# Replacements in a minibinder against a ubiquinone-binding protein

The target was a ubiquinone-binding protein from Gammaproteobacteria.

Target sequence: MAHSVQRSALVHYSAQQMFDLVNDIEAYPQYMDGCVGAKILRCEADWLEARLDLQKAGVTQSFITRNHLQPPTTMTMTLVDGPFSKLHGCWRFTPLSDTACKVSFELEFEMKNRLLGMAVGKLFEAVANRQVDALCARAQTVYGRIE

Starting binder: DFSRDELRRILEIFLRELLRMREEAYKEEGGDDGDEEDFITEEDIENIIDSLDEDEMIELIRAMIVFLAFAFF

Co-folded model of the target and the binder:
């Protein structure tokens, strides 16, 4: 069963700042808990592929994402291969001023294993609702609190 | 290589972490702490794990790790 989540928030950071934060993939190991490596594998004018290396609870896992970019307003991310038949995210940063934007995130996912999807899909959906808040918290860490 | 007992412990860690994250999300939204519809409980975690073979346990562990990275945890 496919799941879809959508969230938004208004932030006191520019659309360019928020886009750059999400798109600075090779910086993820510096401050993203659980990320131990990141590499851009291919980079083109309007898309890239990157590998993220993760370590949690003693388990190491890598995956590849293909991202399509329309700076500073839009980034889509798609899992290239893995235990999902679909895992696709879309960040949008709508400028409100030179120093503020609306941050929106949409996520669509479906597990390859239908029984696992039935068992834990709702739990995944519930935690996915926090992605915008997590990005906003990261912005405060990287850019400092802006009042 | 992980034994079945090791896989079970890893799954319990991940599923409990997801439960904790859900609880925190509800509190931040000002939601009712006692109103839990469609929530997976601790007992549900045990039932889920008991229903999986080792290949399914590995698949779920991989799915949780990848999903949490997409969530920018």
């Amino acid at each position: 069963m496919a799941h879809s989540v959508q969230r938004s928030a208004l932030v006191h950071y520019s659309a360019q700042q928020m886009f750059d934060l999400v798109n600075d993939i090779e910086a993820y190991p510096q401050y993203m808990d659980g990320c131990v490596g990141a590499k851009i594998l291919r980079c083109e004018a309007d898309w890239l592929e990157a590998r993220l290396d993760l370590q949690k609870a003693g388990v190491t896992q890598s995956f590849i994402t293909r991202n399509h970019l329309q700076p500073p307003t839009t980034m889509t991310m798609t899992l290239v291969d893995g235990p999902f038949s679909k895992l696709h995210g879309c960040w949008r940063f709508t400028p409100l001023s030179d120093t503020a934007c609306k941050v929106s995130f949409e996520l669509e996912f479906e597990m390859k294993n239908r029984l696992l999807g039935m068992a834990v899909g709702k739990l995944f959906e519930a935690v996915a609702n926090r992605q915008v808040d997590a990005l906003c918290a990261r912005a405060q860490t990287v850019y400092g609190r802006i009042e | 290589d992980f034994s079945r007992d090791e896989l079970r412990r890893i799954l319990e860690i991940f599923l409990r972490e997801l439960l904790r994250m859900r609880e925190e999300a509800y509190k931040e939204e000002g939601g009712d702490d006692g109103d839990e519809e469609d929530f997976i409980t601790e007992e549900d975690i045990e039932n889920i794990i008991d229903s999986l073979d080792e290949d399914e346990m590995i698949e779920l562990i991989r799915a949780m790790i990848v999903f949490l990275a997409f969530a920018f945890f």

All structures and binding effects below were computed, and none was tested by experiment.

## Helix 3 and its surroundings

The starting binder served as the reference for L19I+E28M+A63V+F73I. Its L19 grazed target L123, E28 lay near the like-charged target D133, A63 rested on target P83 and F84, and F73 brushed target M32 and D33. The replacements were predicted to spare affinity, and the reference stayed. I19 packed on target L123, V63 added target M111 and F124, and I73 reached target L52, but losses elsewhere may have offset these gains.

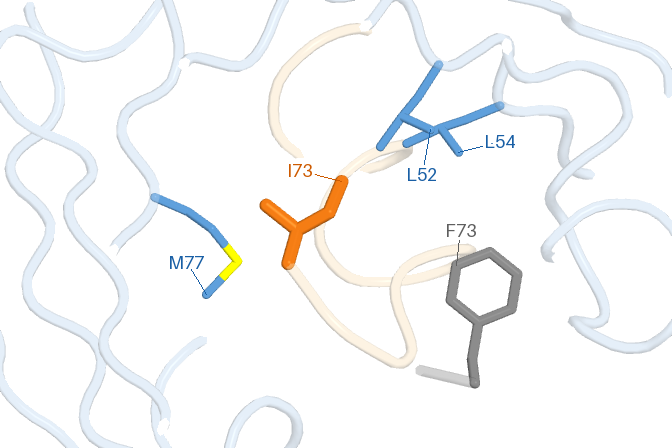
F73I near target L52, L54 and M77, with the old side chain gray, the new one orange and target residues blue. Throughout, dashed lines are the polar contacts of just the one model drawn; only those that persist from model to model count as bonds in the text.

In A25N+E56K+L60E+R62K, binder A25 had touched target R130, E56 had skimmed target N113 and L116, L60 had covered target L116 and V120, and R62 had hydrogen-bonded to target Q61. Per the model, the mutant probably impaired recognition severely. No reliable pose emerged. A charge facing hydrophobic residues at position 60 was one plausible cause.

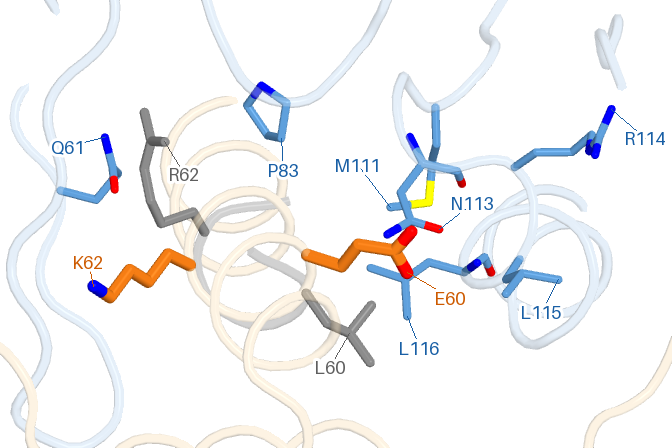
L60E and R62K near target Q61, P83 and L116.

I61W enlarged a binder residue that lay against target V59. This mutant was predicted to engage the target far less tightly than the reference. It could not be placed with confidence, perhaps because the indole lacked room.

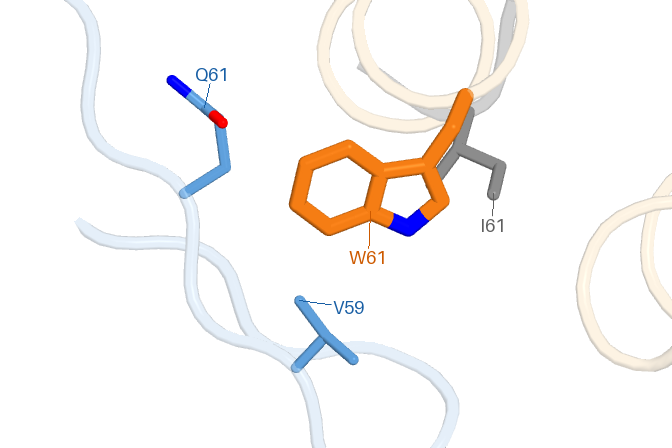
I61W beside target V59 and Q61.

A63V was then tested alone, at the alanine facing target P83 and F84. The modeled grip neither tightened nor loosened, and the reference stood. Valine reached target M111 and F124, but the pose shifted and binder E59, L60 and I61 lost contacts, apparently canceling the gain.

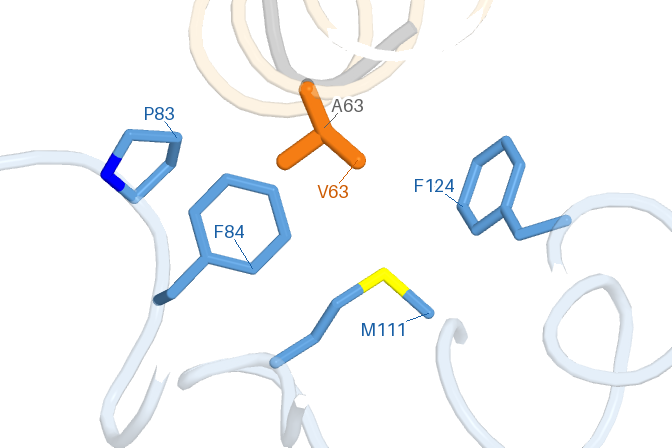
A63V among target P83, F84, M111 and F124.

L19A+E24Q+F67W altered the binder's light touch on target L123, its salt bridge to target R130, and a ring nestled among target F84, L87, L107, F109, F124 and A128. The combination compromised predicted affinity. No dependable pose was found; either crowding by tryptophan or the missing charge could have contributed.

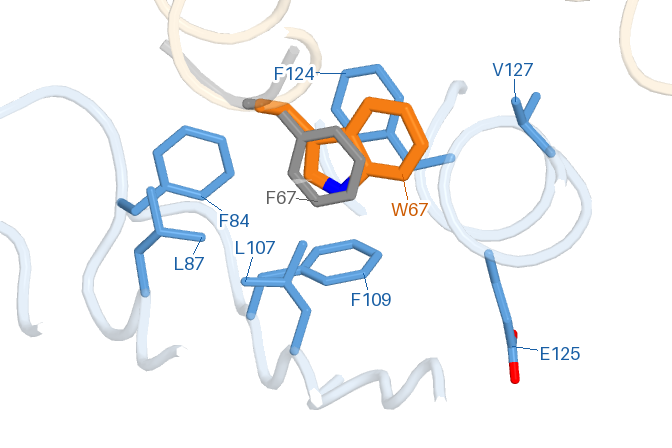
F67W among target F84, L87, L107, F109 and F124.

E59R reversed the charge of a binder residue leaning on target L116. According to the model, it probably impaired recognition greatly. The complex was too uncertain to interpret, and the old contact offered no clear explanation.

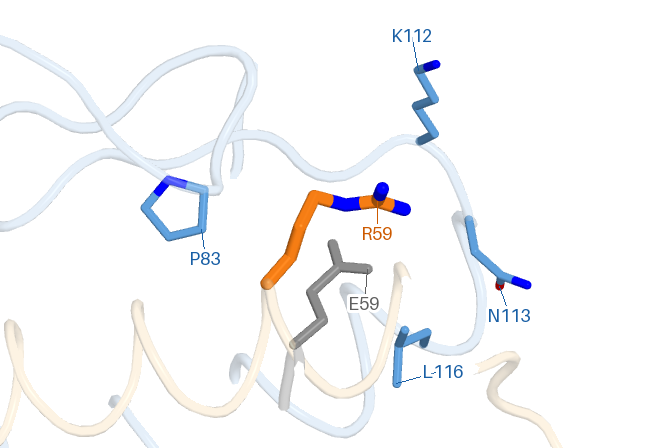
E59R near target K112, N113 and L116.

## The binder's C-terminal region and hydrophobic face

F70M replaced a binder ring packed against target F63, M77, T78, L79, L87 and L107. The mutant was predicted to engage the target more tightly and became the reference. M70 only grazed target M32, R130, Q131 and A134, while binder F73 now occupied target M77 and L87, and R62 added target F63 and P83. The flexible methionine may have let the helix settle differently.

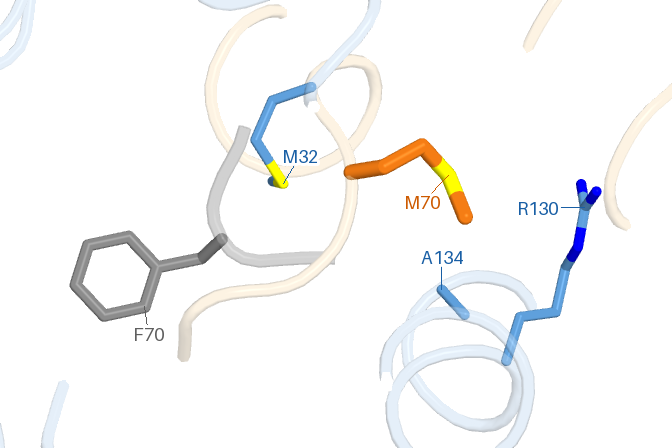
F70M with target M32, R130 and A134.

F73V shrank the binder ring now resting on target M77 and L87. The computed grip loosened. Valine barely reached target M32, suggesting that the ring's packing was lost with little in return.

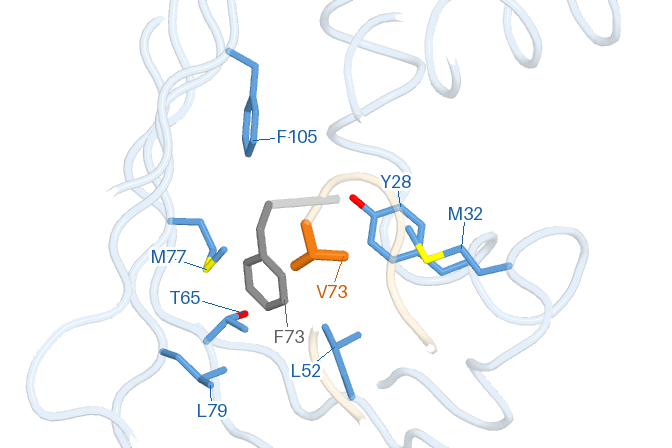
F73V near target M32, M77 and L79.

In Y26D+I45L+L60F+M64F, binder Y26 and I45 had lacked steady contacts, L60 had touched target L116 and V120, and M64 had touched target F124. The replacements sharply compromised predicted affinity. Both phenylalanines kept the old partners, and L45 brushed target L123. The contacts explained little, although extra bulk or the loss of Y26 might have strained the binder.

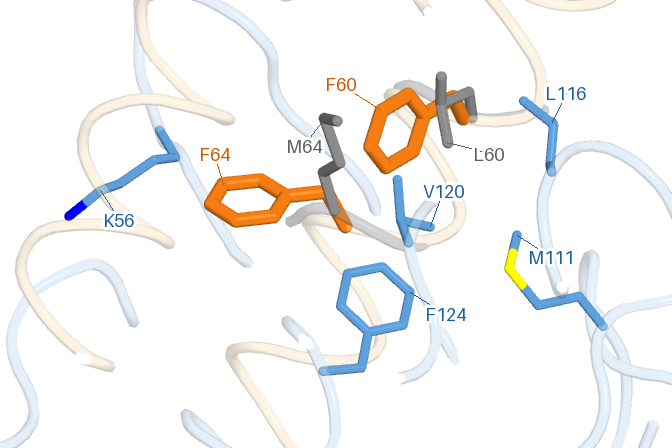
L60F and M64F facing target L116, V120 and F124.

A63Y+F72Q+F73Q changed binder A63, by then against target P83, F84, M111 and F124, together with F72, hydrogen-bonded through the backbone to target Q131, and F73, on target M77 and L87. Per the model, recognition probably suffered heavily. No credible pose remained, possibly because one site was crowded while the tail lost hydrophobic surface.

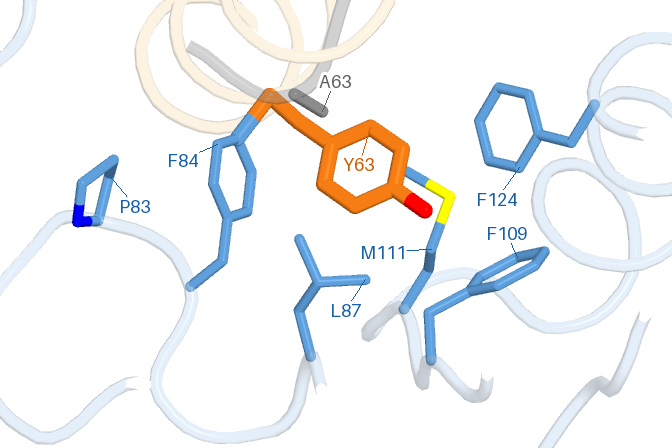
A63Y among target P83, F84, M111 and F124.

F14A+R22Q+E24D+A63S involved binder F14 on target K56 and V59, R22 on target L123 and A126, the E24 salt bridge to target R130, and A63 in its nonpolar niche. The mutant was expected to engage the target much less tightly than the reference. Its placement was unreliable. Removing a ring and burying a hydroxyl were both plausible costs.

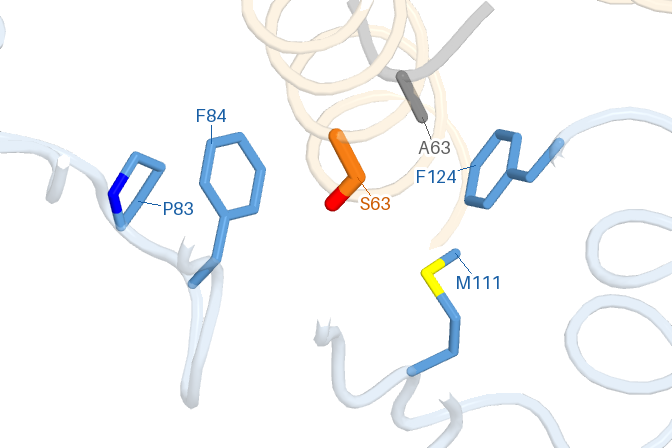
A63S facing target P83, F84, M111 and F124.

A69L enlarged a binder residue touching target G34 and L54. The predicted grip was essentially unchanged, so the reference stayed. Leucine kept the same partners while binder L68 lost target K56, suggesting room for bulk but no reward.

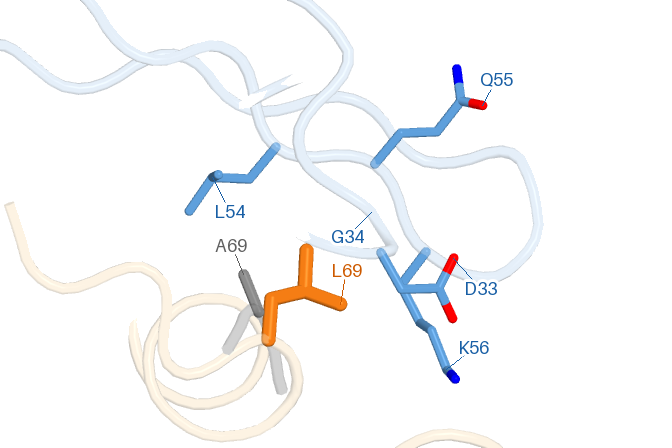
A69L beside target G34, L54 and K56.

## Helix 1 and the connecting loop

In M21I+I40M+M64S+F73Q, the original binder residues had packed, respectively, on target V127, A119, F124, and M77 with L87. The combination boosted predicted affinity and became the reference. I21 kept target V127, M40 moved to target L123, S64 barely met target F124, and Q73 found target A134. Binder E28 gained a salt bridge to target R130, and E56 a hydrogen bond to target N113. These may have compensated for lost packing, but no single replacement could be credited.

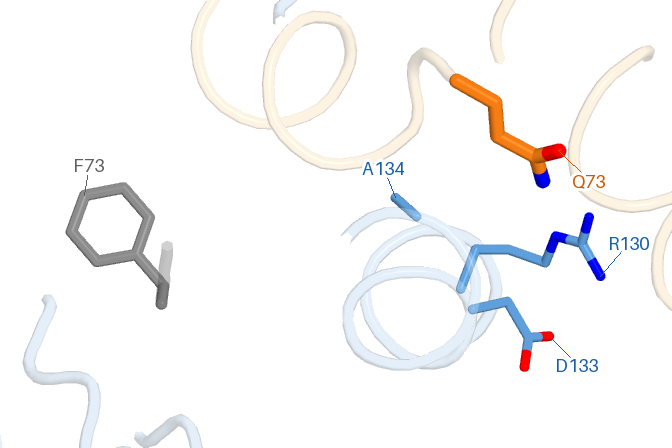
F73Q near target R130, D133 and A134.

E6Q+F14N+A25V+F39L changed binder F14, on target K56, and A25, on target R130, plus two residues without steady partners. The model indicated that recognition was probably impaired. V25 retained its contact, but N14 only skimmed target K56 and A57, and binder I65 lost target Q55 and K56. Weaker packing along this edge was a likely contributor.

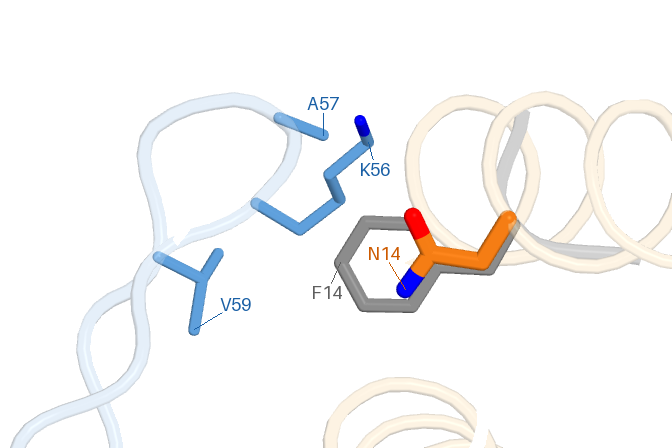
F14N beside target K56, A57 and V59.

In L18A+G34V+E56D, binder L18 had spanned target L123, F124 and V127, G34 had made no lasting contact, and E56 had hydrogen-bonded to target N113. The mutant was predicted to engage the target less tightly than the reference. D56 preserved the bond, whereas A18 reached only target L123, probably leaving the hydrophobic patch underfilled.

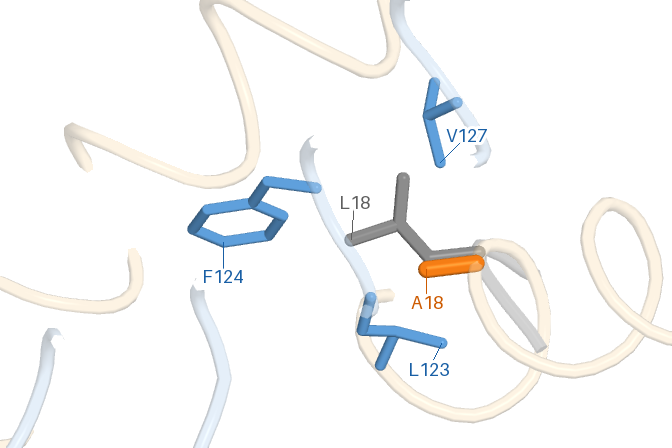
L18A opposite target L123, F124 and V127.

## Contacts around target P83 and L123

R62E reversed the charge of a binder residue that hydrogen-bonded to target Q61 and packed on target Q61, F63 and P83. The modeled grip loosened. Glutamate lost the hydrogen bond and the contact with target F63, suggesting that arginine's reach and donor groups mattered.

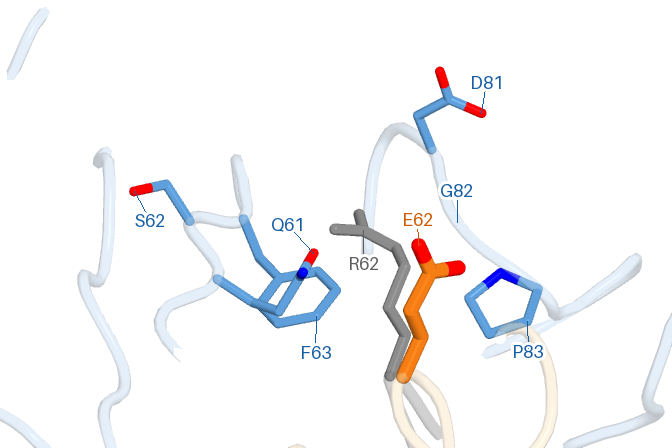
R62E near target Q61, F63 and P83.

A63Y was next tested alone, at the alanine touching target F84, M111 and F124. It compromised predicted affinity. Tyrosine packed more widely and hydrogen-bonded to the backbone of target P83, K112 and N113, but binder F67 lost target L87, and E56 lost target N113. The large ring may have disturbed its neighbors' fit.

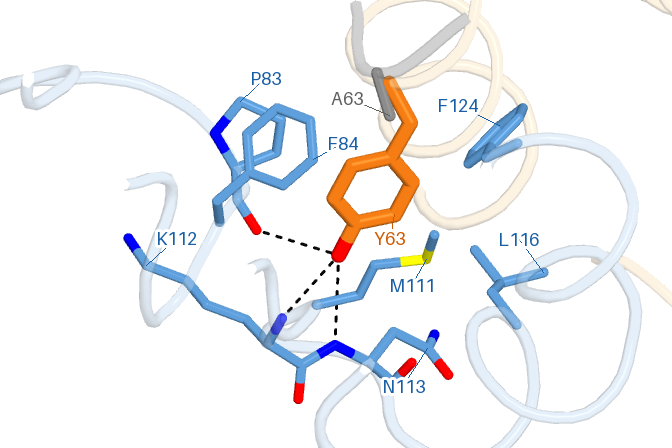
A63Y among target P83, F84, M111, K112 and N113.

In R22A+E28K+I48L, binder R22 had lain on target L123 and A126, E28 had paired with target R130, and I48 had touched target A119. Per the model, the mutant probably enhanced recognition, and it became the reference. A22 made only glancing contacts, K28 had no steady partner, and L48 kept target A119. Binder I21 gained target R130, and F39 gained target A126. Trimming R22 may have allowed closer packing, although its effect was not isolated.

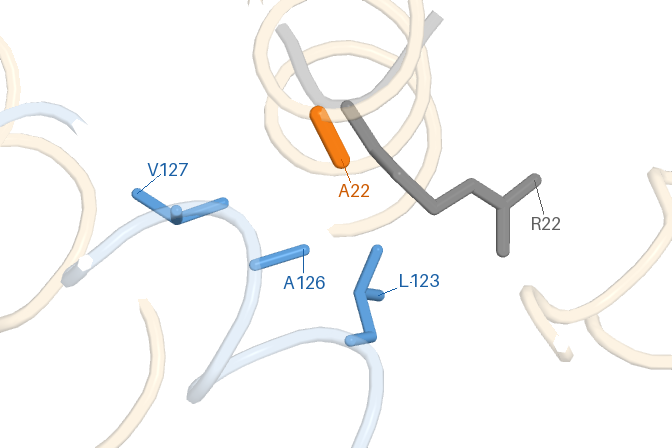
R22A facing target L123, A126 and V127.

## What the target wants from a binder

The best design carried M21I+R22A+E28K+I40M+I48L+M64S+F70M+F73Q. Its interface was modeled with confidence, and its predicted binding was far better than that of the starting binder.

Final binder: DFSRDELRRILEIFLRELLRIAEEAYKKEGGDDGDEEDFMTEEDIENLIDSLDEDEMIELIRASIVFLAMAFQ

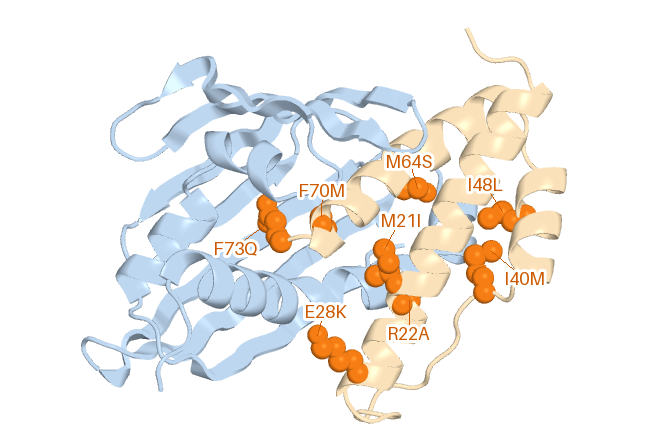
The final complex, with the target pale blue, the binder pale orange and side chains that differ from the start as orange spheres.

The predictions favored a largely hydrophobic interface centered on helix 3. Binder F67 sat among target F84, L87, L107, F109 and F124, with flexible M70 beside it on target L87, L107 and Q131. Position 63 suited a small nonpolar residue, alanine or valine, and position 62 favored arginine over glutamate for reaching target Q61 and F63. Aliphatic binder residues L18, I21, L48 and L60 covered the target helix from L116 to V127, while F14 and I65 packed around target K56. Binder E29 and D38 formed salt bridges with target R7 and K122, although neither position was varied.

The predictions argued against tryptophan at binder position 61, tyrosine at 63, charge reversal at 59 or 62, and valine in place of a well-packed F73. Shrinking F14 or L18 and replacing L60 also looked unfavorable, but only in combined mutants. Polar residues were accommodated at 64 and 73 alongside other replacements. Overall, the models favored side chains that preserved their neighbors' fit over those that simply touched more of the target.